# Tuning a minibinder against a TetR family regulator

The target is a TetR family transcriptional regulator from Pseudomonadota, possibly a single domain of it. The site is a mostly helical surface that mixes hydrophobic and charged side chains, and a 92-residue minibinder lies against it. Every structure and outcome here is computed, and none has been tested experimentally.

Target sequence: MVDAAQRLIQQYGYNGFSYEDIAREIDIRKPSIYHHFRTKADLVHTIVQRYGDRFATLLRAIDETGEDAPARLARYGELFAATYQQDRRLCVCGILGAEAAAMSPEVALEVRDFFQMNLDWLSKTILEGERAGLLRVRGSAEAQAYGLLSALEGAMMVGRGFGSDHSPALAGTTYVSNMLA

Starting binder: SSDDDDDEAVIEAAMRELEELRRQLEEDDDDDDDDDDIIDALIRTLLRLVRRKDGGTGSAAILFDVMLAMFLAEDNGDIIDSLLDMLKRIRQ

Each round makes one or more swaps in the incumbent, the best binder so far.

## Helix 2 and the end of helix 3

Round 1, valine 50 to methionine and arginine 51 to glutamate: binder likely on par with the incumbent. In binder helix 2, position 50 has no steady contact before or after. Binder Arg51 forms a salt bridge with target Glu64, which glutamate turns into a meeting of like charges. A new backbone hydrogen bond from binder Glu74 to target Arg7 may compensate. Neither swap is kept.

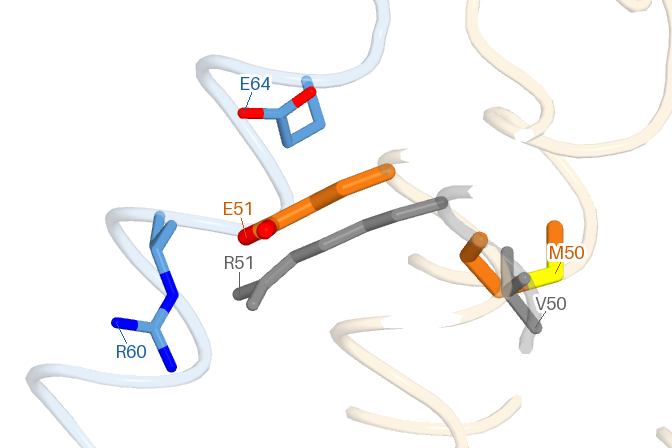
Arginine 51 to glutamate and valine 50 to methionine near target Arg60 and Glu64, with old side chains gray, new ones orange and target residues blue. These views use one predicted model apiece and draw its polar contacts as dashes; the discussion ignores those that don't recur across predictions.

Round 2 takes isoleucine 43 to leucine, aspartate 65 to arginine and leucine 72 to valine. Predicted outcome: a gain of affinity. In binder helix 2, Leu43 rests against target Arg54, where isoleucine had no lasting contact, and binder Asp36 and Asp40 gain salt bridges to target Arg50 and Arg54, respectively. In binder helix 3, Val72 still meets target Ala82 and Gln86 but loses a backbone hydrogen bond to the latter. Binder position 65 gives up a faint contact with target Arg75. Better seating of helix 2 may explain the gain, though no swap is isolated. All three carry forward.

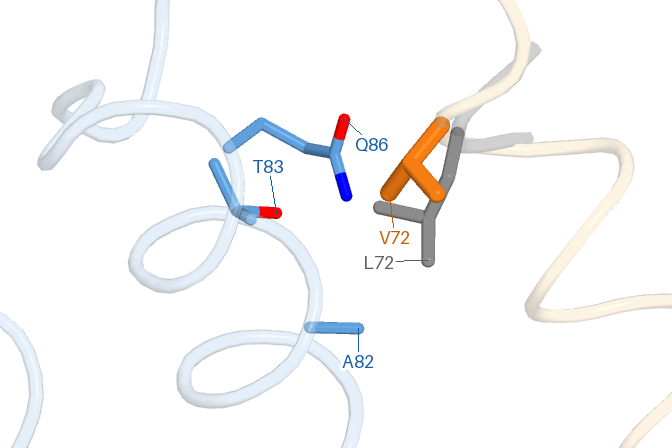
Leucine 72 to valine beside target Ala82, Thr83 and Gln86.

## The middle of helix 3 and the face of helix 2

In round 3, carrying aspartate 36 to phenylalanine and phenylalanine 64 to tyrosine, the binder is predicted to hold far more weakly than the incumbent. Binder Asp36 normally pairs with target Arg50, while binder Phe64 nestles among target Leu58, Ile62, Arg75 and Leu79. The variant cannot be placed reliably. Losing the salt bridge or burying a hydroxyl among greasy side chains could each be responsible. Both swaps are dropped.

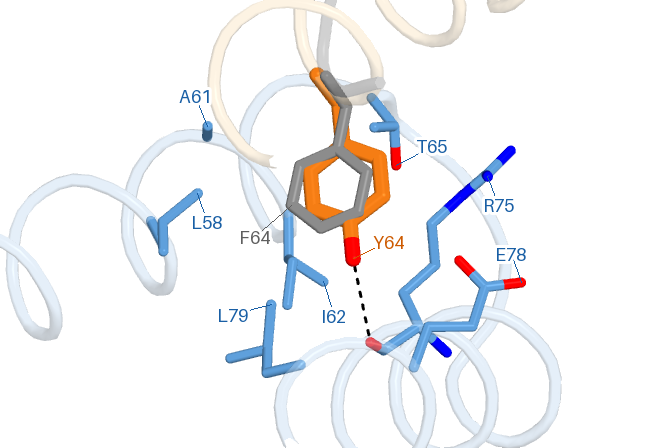
Phenylalanine 64 to tyrosine among target Leu58, Ile62, Arg75 and Leu79.

In round 4, the prediction is that phenylalanine 64 to valine greatly weakens binding. No dependable pose emerges, and here a single swap is responsible. Valine is hydrophobic but short, and probably cannot fill the space the ring occupies between target Ile62 and Leu79. The binder keeps Phe64.

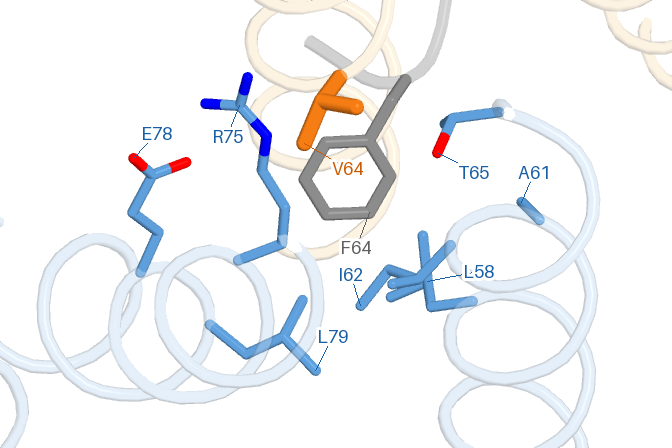
Phenylalanine 64 to valine among target Leu58, Ile62, Arg75 and Leu79.

Round 5, aspartate 40 to glutamate, leucine 47 to isoleucine and arginine 51 to lysine: binder likely far looser than the incumbent. Along helix 2, binder Asp40 and Arg51 pair with target Arg54 and Glu64, and binder Leu47 lies across target Thr57, Arg60 and Ala61. Each swap preserves chemical class, yet the variant has no trustworthy placement. Length and branching may therefore matter, although the culprit is unknown. The incumbent stays.

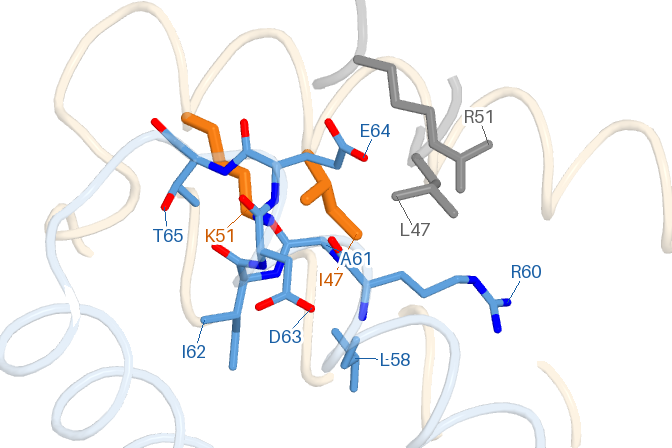
Leucine 47 to isoleucine and arginine 51 to lysine, laid onto the earlier design's pose near target Arg60, Ala61 and Glu64.

## Helix 3 and the loop that follows it

Round 6 takes glutamate 74 to glutamine. Predicted outcome: higher affinity. This binder loop residue loses its salt bridges to target Arg7 and Arg89 but stays in contact with both. The contacts alone do not explain the gain. Possibly these bridges repay little of the cost of stripping water from a charge, so a neutral side chain of equal length does better. Gln74 joins the incumbent.

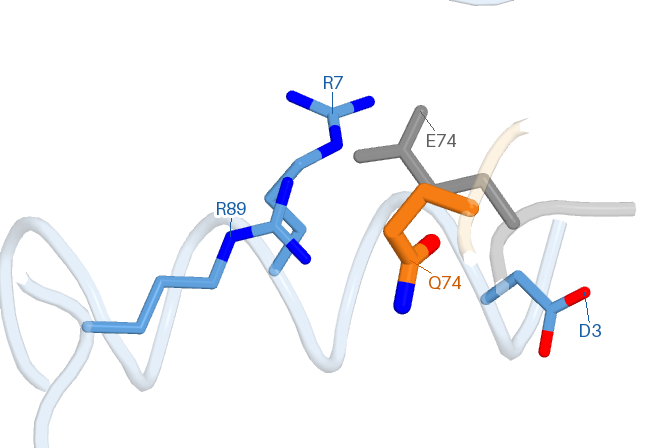
Glutamate 74 to glutamine near target Asp3, Arg7 and Arg89.

In round 7, with alanine 60 to lysine and phenylalanine 64 to glutamate, the modelled interaction is far weaker than the incumbent's. Binder Ala60 ordinarily touches target Thr65, but the variant has no credible pose to compare. Replacing the ring with a charge beside target Ile62 and Leu79 is the likelier cause, given round 4, though the lysine is not tested alone. Neither swap survives.

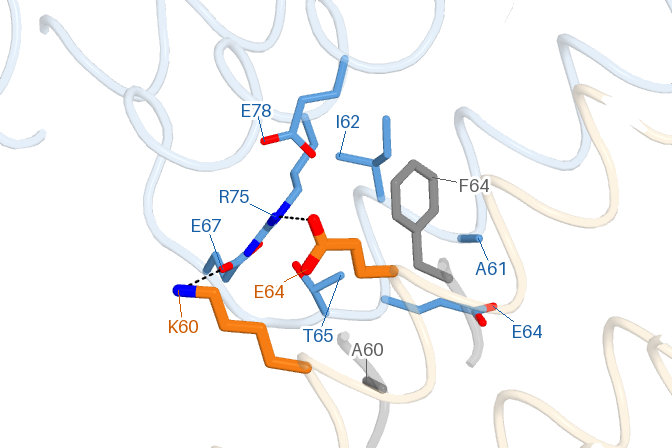
Phenylalanine 64 to glutamate and alanine 60 to lysine near target Ile62, Thr65 and Arg75.

In round 8, the expectation is that leucine 47 to tyrosine, alanine 60 to serine and glutamine 74 to serine sharply weaken binding. Binder Tyr47 retains target Arg60 and Ala61 and adds Glu64, while binder Ser60 still meets target Thr65. Binder Ser74 lets go of target Arg7 and Arg89 and only grazes other residues, and binder Asp35 comes near the like-charged target Asp3. A loosened loop or a bulky tyrosine could be at fault. All three swaps are discarded.

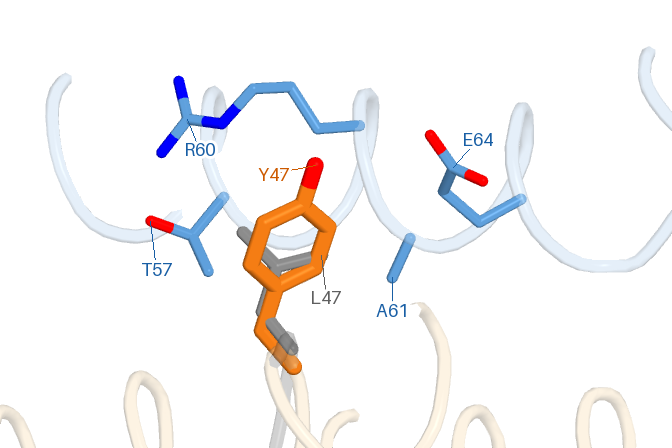
Leucine 47 to tyrosine beside target Thr57, Arg60, Ala61 and Glu64.

## The two ends of helix 2

Round 9, aspartate 32 to isoleucine: binder likely about level with the incumbent. Binder Asp32 hydrogen bonds to the backbone of target Met1, whereas isoleucine finds no stable partner. Elsewhere, binder Ile39 settles against target Arg54. The bond to the chain end may be worth little, or the new contact may offset its loss. The binder keeps Asp32.

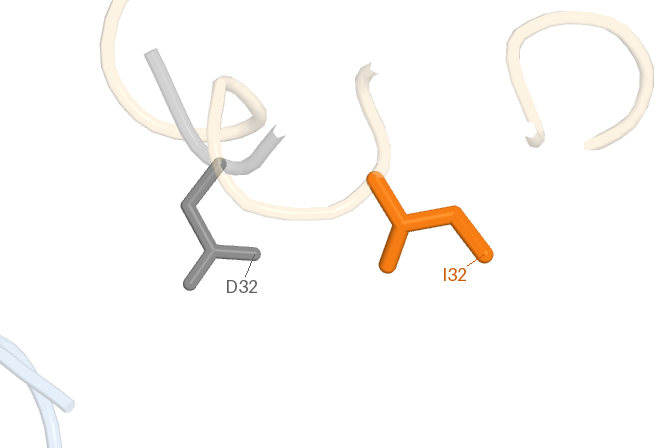
Aspartate 32 to isoleucine, with the old binder laid onto the new pose and no target residue close enough to draw.

Round 10 takes valine 50 to methionine and alanine 60 to arginine. Predicted outcome: improved affinity. Binder Val50 by now touches target Glu64, and the longer, flexible methionine extends that contact to target Ala61 and Thr65. Binder Arg60, in helix 3, stays on target Thr65, and binder Phe64 picks up target Ala61. Broader packing is a plausible cause, but neither swap is isolated, and methionine made no steady contact in the different setting of round 1. Both carry forward.

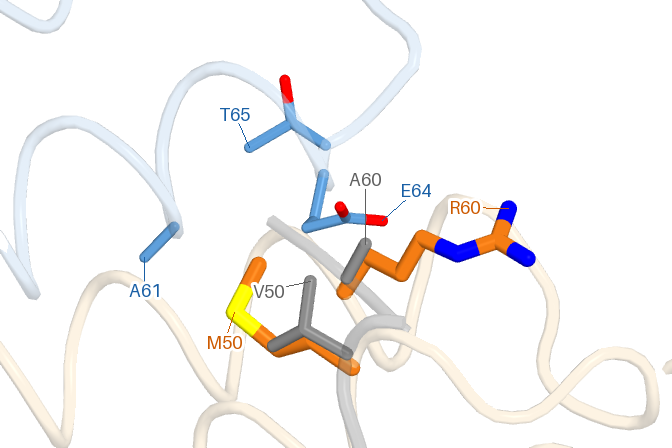
Valine 50 to methionine and alanine 60 to arginine around target Ala61, Glu64 and Thr65.

## Along the paired helices

In round 11, carrying valine 72 to phenylalanine, the binder forms a weaker computed interaction than the incumbent. The ring keeps target Ala82 and Gln86 and adds Thr83. However, binder Met67 loses target Leu58, and binder Leu68 loses target Glu78. Extra bulk at this end probably shifts helix 3 away from its other partners. The binder retains Val72.

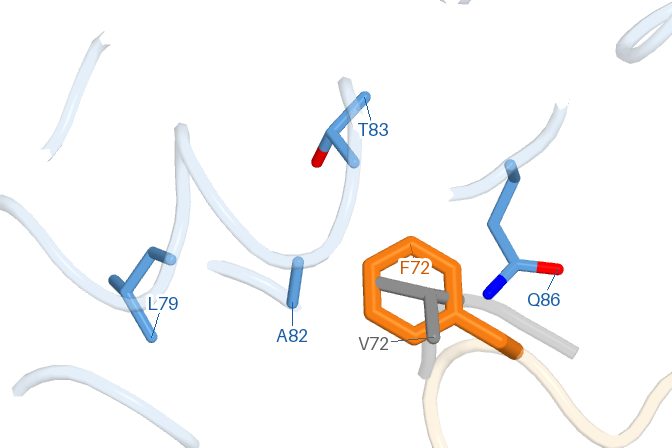
Valine 72 to phenylalanine beside target Leu79, Ala82, Thr83 and Gln86.

In round 12, the prediction is that aspartate 33 to methionine and phenylalanine 64 to asparagine weaken binding severely. Binder position 33 loses only a glancing touch on target His36. Binder Asn64 meets just target Thr65, abandoning target Ala61, Ile62, Arg75 and Leu79. A small polar side chain leaving that hydrophobic patch uncovered is the probable cause. Neither swap is kept.

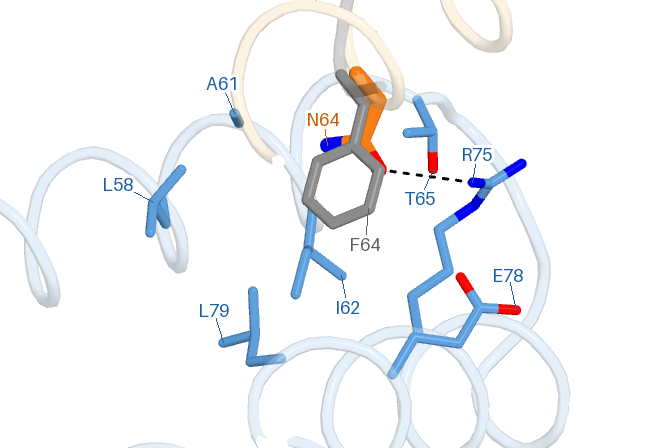
Phenylalanine 64 to asparagine among target Ala61, Ile62, Thr65, Arg75 and Leu79.

Round 13, leucine 43 to tryptophan, arginine 60 to glutamine and valine 72 to leucine: binder likely much looser than the incumbent. Binder Trp43 spreads from target Arg54 onto Thr57 and Leu58, and binder Leu72 adds target Thr83 and a backbone hydrogen bond to target Gln86. Yet binder Gln60 only skims target Glu64 and Thr65, binder Met50 loses target Thr65, and binder Met67 loses target Leu58. As in round 11, larger side chains seem to gain local contact at the expense of overall fit. The incumbent stands.

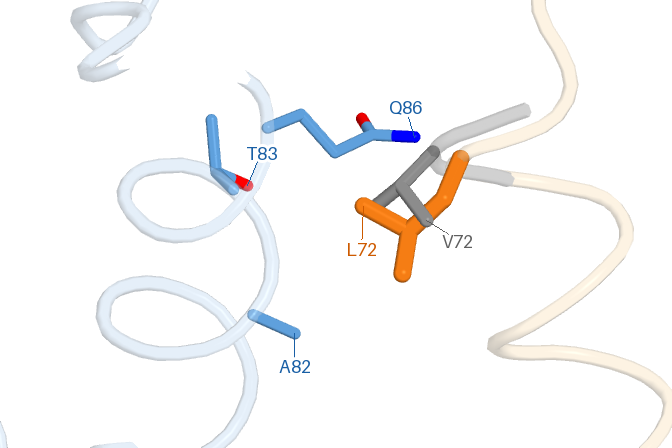
Valine 72 to leucine beside target Ala82, Thr83 and Gln86.

Round 14 takes aspartate 33 to proline, aspartate 40 to phenylalanine and phenylalanine 64 to leucine. Predicted outcome: a large loss of affinity. No reliable pose remains. Proline may disturb binder helix 2, binder Phe40 cannot form the salt bridge to target Arg54, and leucine may underfill the space by target Ile62 and Leu79. These causes cannot be separated, and all three swaps are dropped.

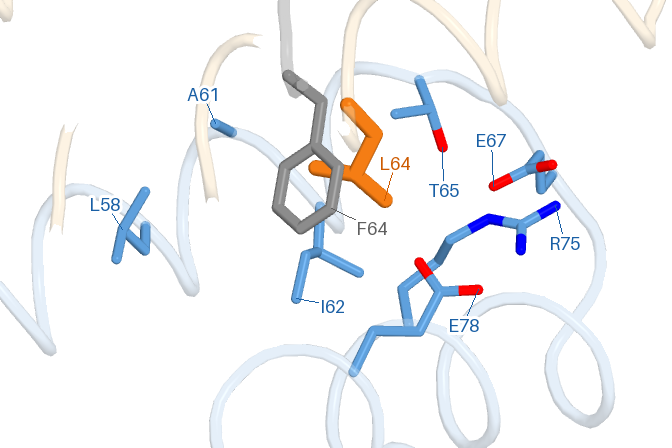
Phenylalanine 64 to leucine among target Leu58, Ala61, Ile62 and Arg75.

In round 15, with leucine 43 to histidine, the modelled interaction roughly matches the incumbent's. Histidine leaves target Arg54 and merely brushes target Thr57, while binder Met67 loses target Leu58. Neither lost contact appears essential, so the latter is unlikely by itself to explain rounds 11 and 13. The binder keeps Leu43.

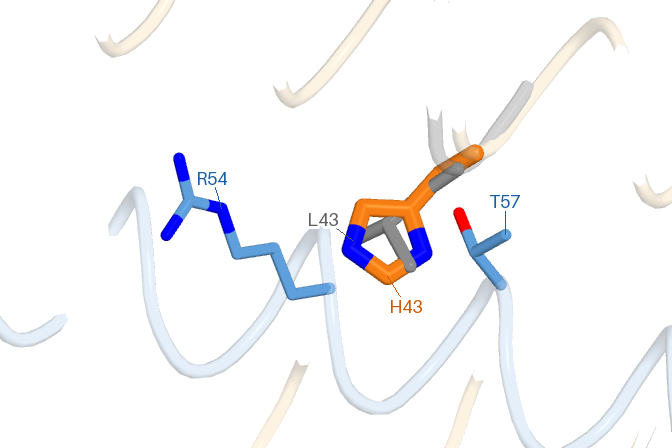
Leucine 43 to histidine near target Arg54 and Thr57.

In round 16, the expectation is that alanine 61 to leucine strengthens binding. Early in helix 3, binder Ala61 hardly reaches target Arg75. Leucine lies against target Thr65 and Glu67, where a target helix gives way to a loop. It probably fills free space without displacing its neighbors. The swap is kept.

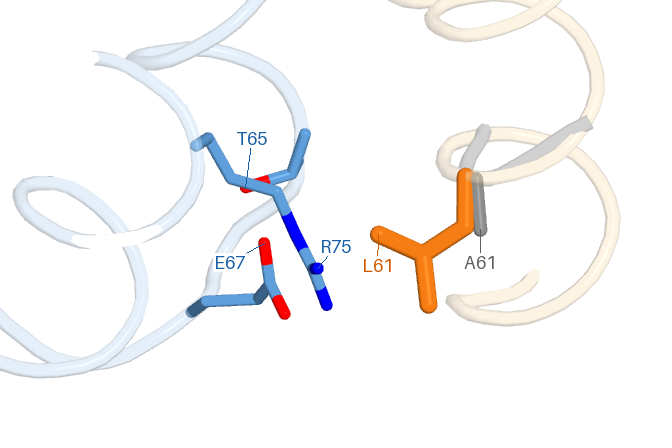
Alanine 61 to leucine near target Thr65, Glu67 and Arg75.

## The whole interface

The round 16 design is the best overall and is predicted to bind far better than the start. It differs by binder Leu43, Met50, Arg60, Leu61, Arg65, Val72 and Gln74, and its interface is modelled with confidence.

Final binder: SSDDDDDEAVIEAAMRELEELRRQLEEDDDDDDDDDDIIDALLRTLLRLMRRKDGGTGSRLILFRVMLAMFVAQDNGDIIDSLLDMLKRIRQ

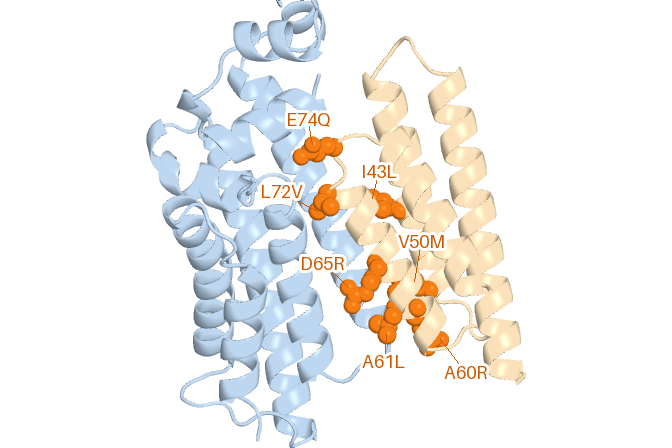
The final complex, with the target pale blue, the binder pale orange and side chains that differ from the start as orange spheres.

The predictions favor a hydrophobic face on binder helix 3, built around Phe64. Every variant lacking that phenylalanine fares far worse, although only valine is tested alone. Binder Met67, Leu68 and Phe71, never varied, extend the face over target Tyr51, Phe55, Leu58, Leu79 and Ala82. Around this core, the binder does best with leucine at 61, compact valine at 72 and neutral glutamine at 74. Methionine at 50 and arginine at 60 are favored as a pair, both reaching target Thr65.

On helix 2, the favored binder keeps the acids Asp36 and Asp40 facing target Arg50 and Arg54, and its Leu47 against target Arg60 and Ala61. Binder position 32 tolerates isoleucine, and 43 tolerates histidine. The predictions argue against replacing binder Phe64 or putting a large ring at 72 and, less certainly because the swaps come in groups, against bulky aromatics at 43 and 47 or loss of the acids at 36 and 40.